# Designing a minibinder for intraflagellar transport protein 81

The target is the intraflagellar transport protein 81 homolog from Strongyloidea nematodes.

Target sequence: MSLDSLNFIIQNLNSPPFNCNTSLIAFDLWSPTTLLQQLSDVISWITQTDNVDVTKETPDETALRLLYYLKILKFNPPTDIDDLEEWRSGLVEGAKRSVYPVLFYIFSNVEILKQRAYLAKYLVKVVPFCF

The site is a mostly helical, hydrophobic surface near the end of this sequence, bordered by positively charged side chains and a loop. A helical minibinder of 74 residues is the starting design.

Starting sequence: ESSIEEVAFAAFDEMQDVGDEYGMDFETLKILYRILQEIIQRHGHSLSADELIRLVRKAMRPFLRAYERARRRR

Co-folded model of the target and the binder:
Amino acid sequence: MSLDSLNFIIQNLNSPPFNCNTSLIAFDLWSPTTLLQQLSDVISWITQTDNVDVTKETPDETALRLLYYLKILKFNPPTDIDDLEEWRSGLVEGAKRSVYPVLFYIFSNVEILKQRAYLAKYLVKVVPFCF
Amino acid sequence: ESSIEEVAFAAFDEMQDVGDEYGMDFETLKILYRILQEIIQRHGHSLSADELIRLVRKAMRPFLRAYERARRRR
């Protein structure tokens, strides 16, 4: 990921509501768990849902929850099955190579993604027999 | 093979393209998605995503014409 893309992510993380007060060096040193928790918090923010403590979930629970929201947000994961599994494993482990592209995507499209997440609430209300 | 959830998600995902086609603002998109919601509720167990989208497009024509007539700030 380019230096400009990382600076963009950090600028957004340093802005309300996150106010992380981080830098390139400090951000690079975040633990995988801290990075995963931050991604989860960003997803909760854009979807207007309650924050979830990732340390209280199993990796499968985290994967299902995050992948559900990323589908709503139209994030395009790798299409090849082996690349997809590597990406998914990296996501729940808090790996930079999986998490950073998602953060960049969300922060690049904030207003559109907020609208899309709001509109997805109509899906929850329409399928009472399956949901 | 497709569950109503899969059909509804496919229709939800494709509805963004319909909104973009008509240049809809967010308030109009809410109306579009309410029409989609009603059509999925009535037909989602029997129709494909494509058929649901066709019904939404058909239903939205009168609304779009009324919306354009009521528009004063555009």
């Amino acid at each position: 990921m380019s230096l400009d893309s990382l600076n963009f992510i950090i600028q957004n993380l340093n802005s309300p509501p996150f106010n992380c007060n981080t830098s390139l060096i400090a951000f690079d040193l975040w633990s995988p768990t801290t990075l995963l928790q931050q991604l989860s918090d960003v997803i909760s923010w854009i979807t207007q849902t309650d924050n979830v403590d990732v340390t209280k979930e199993t990796p499968d629970e985290t994967a299902l929850r995050l992948l559900y929201y990323l589908k709503i947000l139209k994030f395009n994961p790798p299409t090849d099955i082996d690349d997809l599994e590597e990406w998914r494993s990296g996501l729940v482990e808090g790996a930079k190579r999986s998490v950073y592209p998602v953060l960049f995507y969300i922060f690049s499209n904030v207003e559109i993604l907020k609208q899309r997440a709001y509109l997805a609430k109509y899906l929850v209300k329409v399928v009472p027999f399956c949901f | 093979e497709s569950s109503i959830e899969e059909v509804a998600f496919a229709a939800f995902d494709e509805m963004q393209d319909v909104g973009d086609e008509y240049g809809m603002d967010f308030e109009t998109l809410k109306i579009l998605y309410r029409i989609l919601q009603e059509i999925i509720q009535r037909h989602g167990h029997s129709l494909s995503a494509d058929e649901l989208i066709r019904l939404v497009r058909k239903a939205m024509r009168p609304f779009l014409r009324a919306y354009e007539r009521a528009r004063r700030r555009r």

All structures and binding effects described here come from computation, and none is measured in a laboratory.

At the start, F9 in binder helix 1 rests against target Y68, K71, I72 and L123. Binder F12 lies on target R116, L119, A120 and L123, and binder D13 forms a salt bridge with R116. From binder helix 2, F26, L29, K30, Y33, Q37, I40 and Q41 cover target Q115, Y118, L119, Y122 and V126.

Every mutation is in the binder, and each mutant is compared with the reference, the best design so far.

## F9W

What happens when phenylalanine 9 in helix 1 grows to tryptophan?

Prediction: Computed affinity rises, and F9W enters the reference. The new ring keeps target I72 and L123, leaves Y68 and K71, and reaches A120. Binder E5 gains a salt bridge with target K71, and binder A8 meets target L123. The broader indole plausibly fills this hydrophobic patch better.

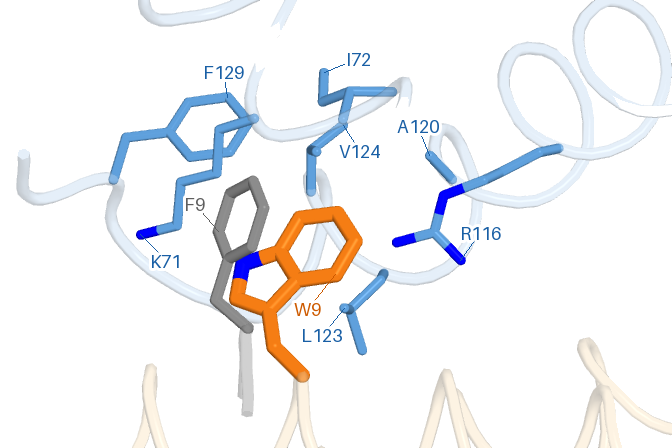
F9W, with the old side chain in gray, the new one in orange, and target residues including I72, A120 and L123 in blue. These views use one predicted model apiece and draw its polar contacts as dashes; the text counts only contacts that most of the models share.

## Y33N and Q37I

How does helix 2 fare with asparagine at 33 and isoleucine at 37?

Prediction: The mutant ranks higher, so both mutations carry forward. N33 gives up the tyrosine's contact with target Y122 but stays on L119 and hydrogen bonds to its backbone. I37 loses the glutamine's hydrogen bond to the target Y122 backbone, keeps Y122 and V126 as neighbours, and adds L123. A branched hydrocarbon seems suited to that nonpolar surface, although neither mutation can be credited alone.

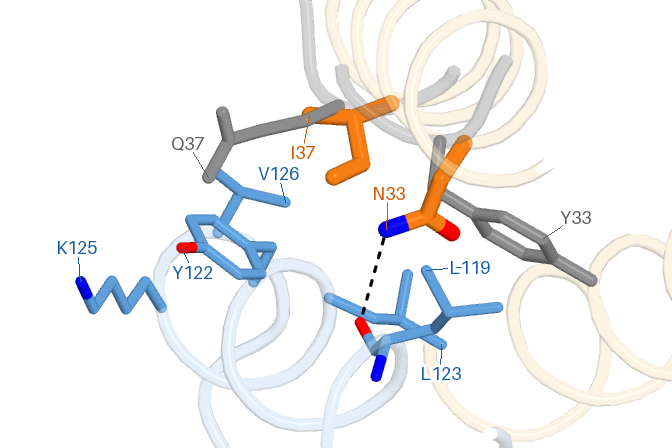
Y33N and Q37I beside target L119, Y122, L123 and V126.

## F12L

What does leucine do in place of phenylalanine 12 in helix 1?

Prediction: Modelled affinity falls sharply, and the reference stands. Leucine touches target R116, L119, A120 and L123, just as phenylalanine does, so its partners do not explain the drop. A flat, broad ring may cover them more fully than a smaller, branched side chain.

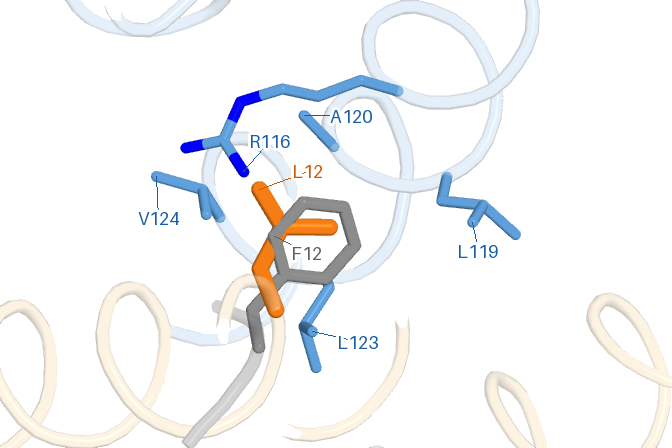
F12L among target R116, L119, A120 and L123.

## I4T and D13P

How does helix 1 respond to threonine at 4 and proline at 13?

Prediction: This mutant ranks far lower and cannot be placed reliably on the target. In the reference, binder I4 touches target F131, while binder D13 touches target K74 and pairs with R116. Proline has neither a charge nor a backbone amide hydrogen, so it may disrupt both salt bridge and helix, though I4T could contribute.

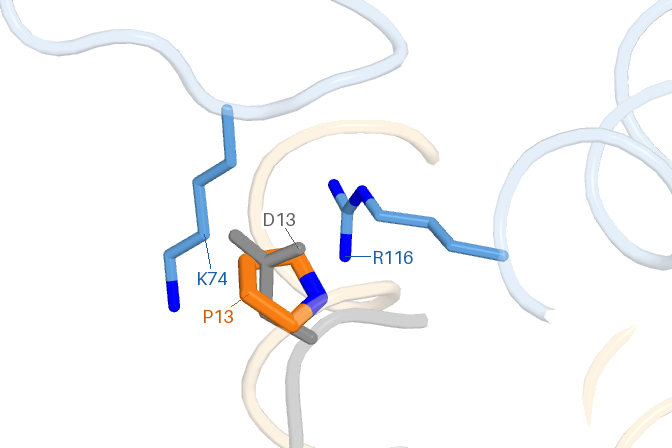
D13P laid onto the reference pose, near target K74 and R116.

## E5S and F12Y

What follows from serine at 5 and tyrosine at 12, both in helix 1?

Prediction: Expected affinity falls steeply. S5 trades the glutamate's salt bridge to target K71 and contacts with V127 and F129 for a hydrogen bond to the P128 backbone. Y12 bonds to the backbone of target R116 and A120. The new bonds may not repay a lost charge pair and a hydroxyl placed in nonpolar surroundings.

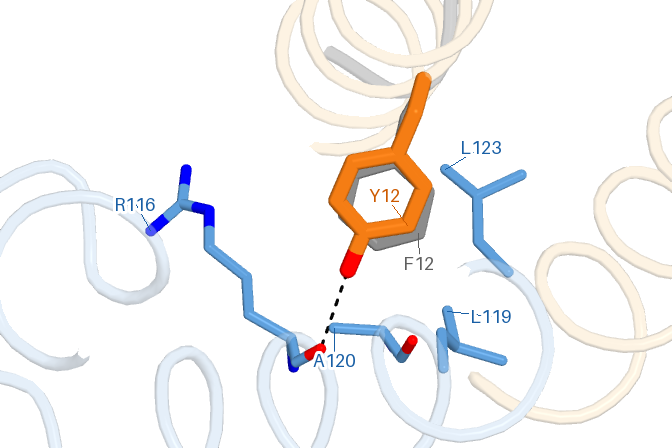
F12Y with target R116, L119, A120 and L123.

## D13E

Does lengthening aspartate 13 to glutamate matter?

Prediction: The ranking is about level, and D13 stays. Glutamate keeps the salt bridge to target R116 and adds one to K74, but binder Q16 loses its hold on R116. The gain and loss may cancel.

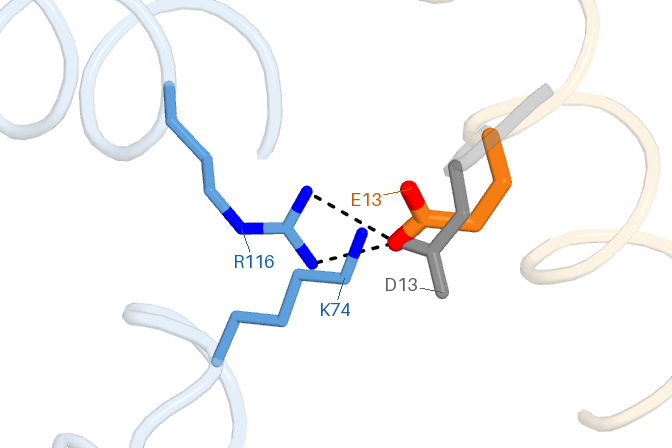
D13E next to target K74 and R116.

## F26M

What if methionine replaces phenylalanine 26 in helix 2?

Prediction: Computed affinity is essentially unchanged, so the reference keeps F26. Both side chains lie against target Q115, Y118 and L119, suggesting that a flexible hydrophobic chain serves here about as well as a ring.

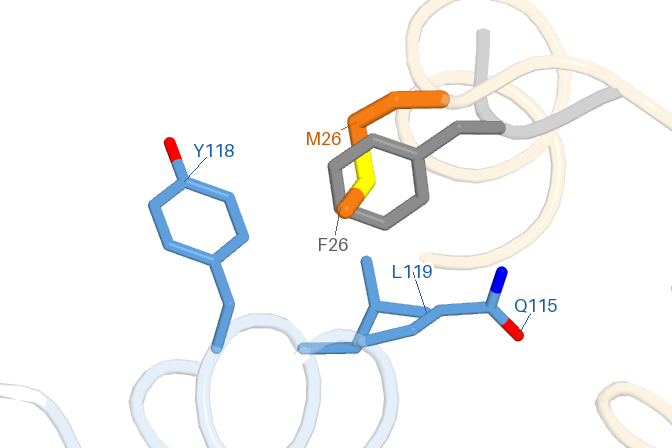
F26M against target Q115, Y118 and L119.

## Q16L and L36S

How does leucine at 16 in helix 1 combine with serine at 36 in helix 2?

Prediction: The pair ranks higher and joins the reference. Q16 hydrogen bonds to target R116, whereas L16 only grazes R116 and L119. Position 36 has no lasting target contact in either form. Elsewhere, binder D13 gains a salt bridge with target K74 and binder I40 reaches target L123, while binder E5 leaves target V127. The benefit may be indirect, and it cannot be assigned to either mutation.

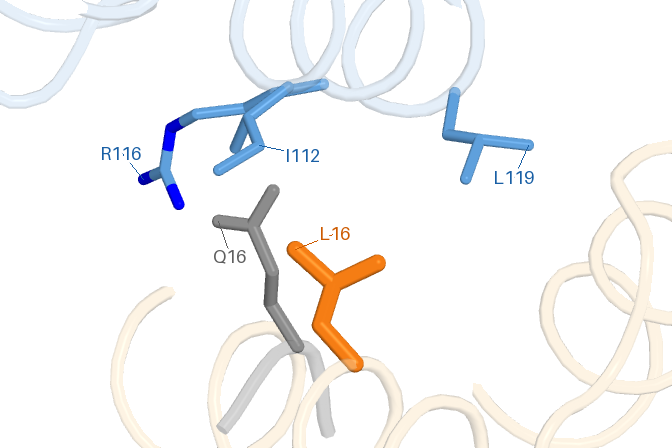
Q16L near target I112, R116 and L119.

## F12S and F26L

What comes of serine at 12 together with leucine at 26?

Prediction: The mutant ranks much lower, with no dependable model of the complex. The replaced rings cover target Q115, R116, Y118, L119, A120 and L123 between them. Small, polar serine probably leaves much of that surface unfilled, but its effect is not separated from that of F26L.

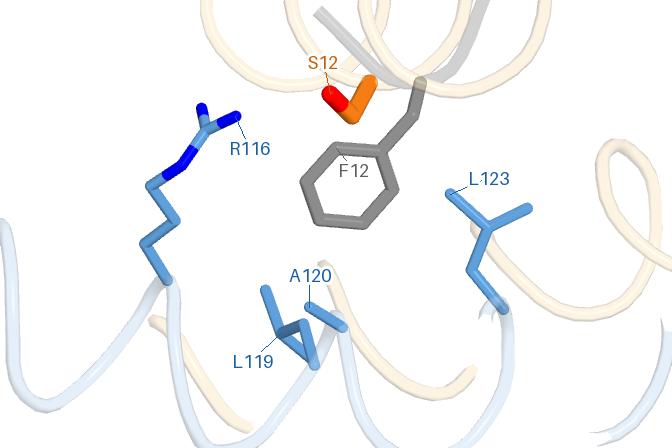
F12S laid onto the reference pose, with target R116, L119, A120 and L123.

## D20E and R42K

Do glutamate at 20 in helix 1 and lysine at 42 in helix 2 make a difference?

Prediction: Modelled affinity holds about steady, and neither mutation is kept. Neither original residue consistently touches the target. E20 just brushes target I112, and K42 remains clear. Preserving charge outside the main interface apparently changes little.

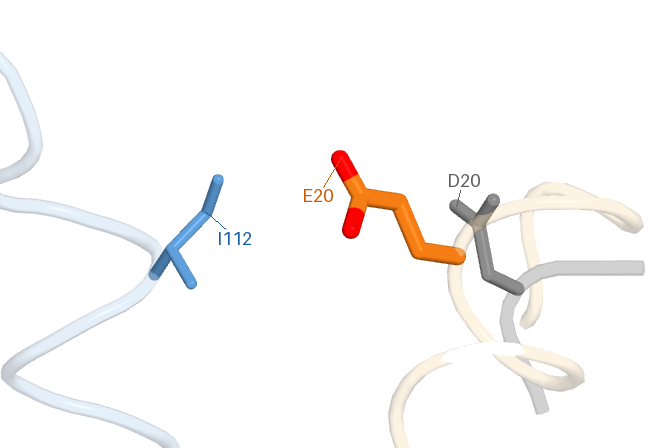
D20E near target I112.

## F12L with L16 and S36 in place

How does leucine at 12 fare in the updated reference?

Prediction: It ranks far lower. Leucine retains target R116, L119 and A120 but loses L123, as does binder I40. New contacts from binder A8 and L16 do not appear to make up for the missing ring.

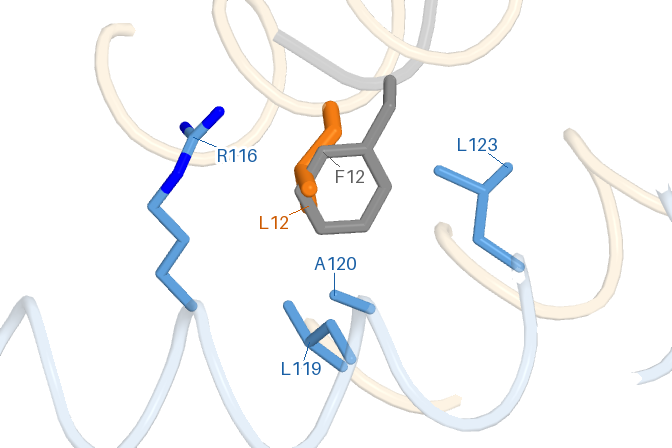
F12L beside target R116, L119, A120 and L123.

## F12Y

What does tyrosine at 12 do by itself?

Prediction: There is a large fall in expected affinity. Y12 hydrogen bonds to the backbone of target I72 and R116, and the binder shifts position. The salt bridges from binder E5 to target K71 and from binder D13 to target R116 disappear. The added hydroxyl seems to find partners only by disturbing the surrounding interface.

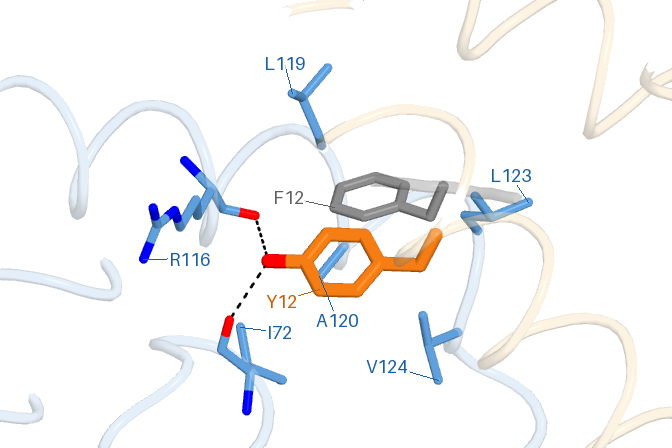
F12Y among target I72, R116, L119, A120, L123 and V124.

## A8K and F12L

What happens when helix 1 carries lysine at 8 and leucine at 12?

Prediction: This combination ranks far below the reference. Where A8 touches target V127, K8 lies along L123, V124 and V126 and bonds to the backbone of V124 and V126. However, binder L12 and W9 are both off target L123, and binder E5 loses its salt bridge. Lysine may crowd its neighbours, although F12L alone already causes a large drop.

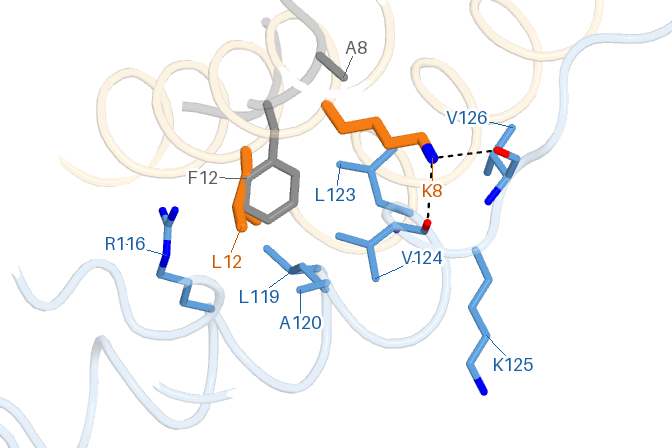
A8K and F12L with target residues including L119, L123, V124 and V126.

## A8K and M15I

How does lysine at 8 behave alongside isoleucine at 15, also in helix 1?

Prediction: Computed affinity falls a long way, and no trustworthy bound arrangement emerges. In the reference, binder A8 meets target V127, while binder M15 has no stable target contact. A long, charged chain may fit poorly at 8, or isoleucine may unsettle the helix; this mutant cannot distinguish the two.

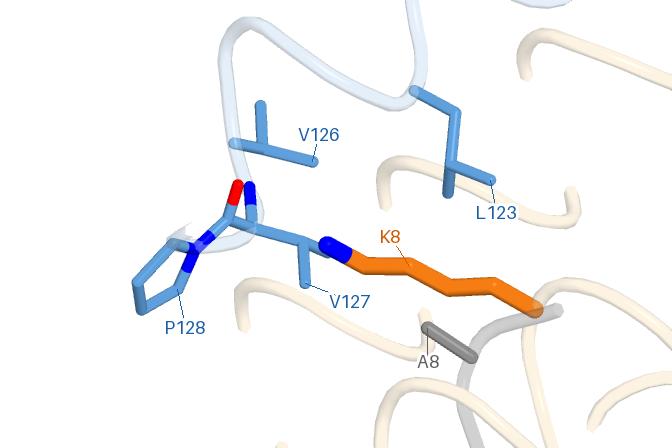
A8K laid onto the reference pose, near target L123, V126, V127 and P128.

## F12L and R74Q

What if leucine at 12 comes with glutamine at the binder's C terminus?

Prediction: The ranking is much lower. L12 again misses target L123, and binder A8 and I40 lose target V127 and L123, respectively. Binder position 74 has no persistent target contact before or after, which points to F12L as the likely cause.

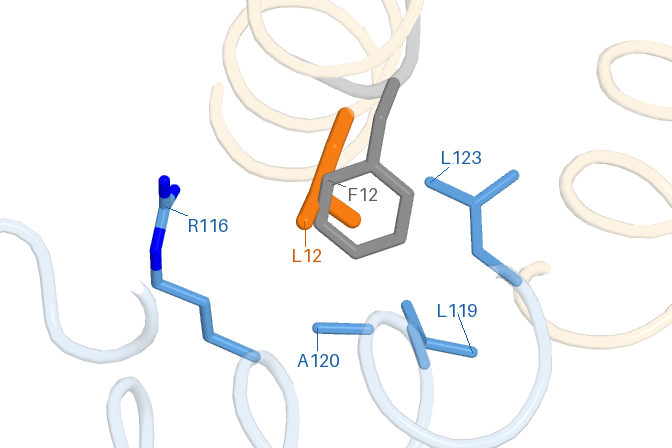
F12L facing target R116, L119, A120 and L123.

## A8E

What is the effect of changing alanine 8 to glutamate?

Prediction: Modelled affinity falls. E8 contacts target L123 instead of V127, bringing a charged side chain against a nonpolar one. The cost of shielding that charge from water may outweigh the gains elsewhere, as binder L29 meets target L119 and binder Q41 bonds to the target Y122 backbone.

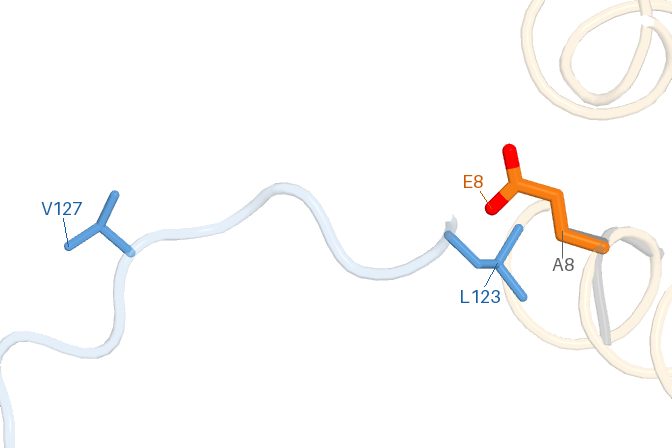
A8E beside target L123 and V127.

## F12L and R42K

How does leucine at 12 fare with lysine at 42?

Prediction: The mutant ranks far lower, leaving the reference in place. Binder L12 and I40 lack contact with target L123, while position 42 stays outside the interface. The close resemblance to F12L alone suggests that the lost ring is responsible.

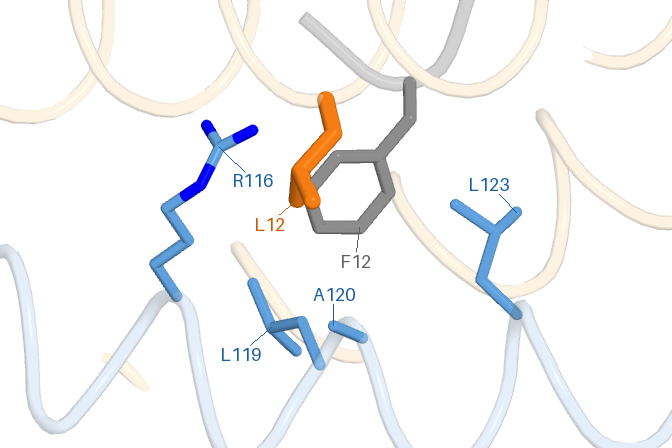
F12L set against target R116, L119, A120 and L123.

## The resulting design

The best design carries F9W, Q16L, Y33N, L36S and Q37I. It ranks far higher than the start, and its interface is predicted with confidence.

Final sequence: ESSIEEVAWAAFDEMLDVGDEYGMDFETLKILNRISIEIIQRHGHSLSADELIRLVRKAMRPFLRAYERARRRR

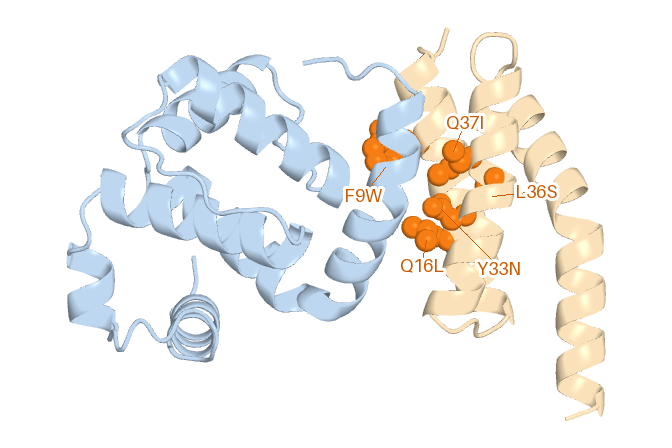
The whole final complex, with the target in pale blue, the binder in pale orange, and side chains that differ from the start as orange spheres.

## What this target wants from a binder

The predictions favor aromatic cover of the target's hydrophobic surface around L119, A120 and L123. Binder position 12 has the clearest preference, for phenylalanine: leucine appears too small or poorly shaped, and tyrosine too polar at its tip. At binder position 9, tryptophan ranks above phenylalanine and also reaches target I72 and F129.

On binder helix 2, position 26 accepts phenylalanine or methionine against target Y118 and L119. Binder N33 and I37 are favored as a pair, supplying a hydrogen bond to the target L119 backbone and nonpolar contact with Y122 and L123. Binder K30, I40 and Q41 complete that face. Binder L16 and S36 are likewise favored together, despite little direct contact.

At the rim, the favored design sets acids against positive charges: binder E5 pairs with target K71, and either aspartate or glutamate at binder position 13 can pair with target K74 and R116. Small alanine fares best of the residues tried at binder position 8. The predictions argue against long, charged side chains there, against replacing F12 and, less certainly, against proline within helix 1.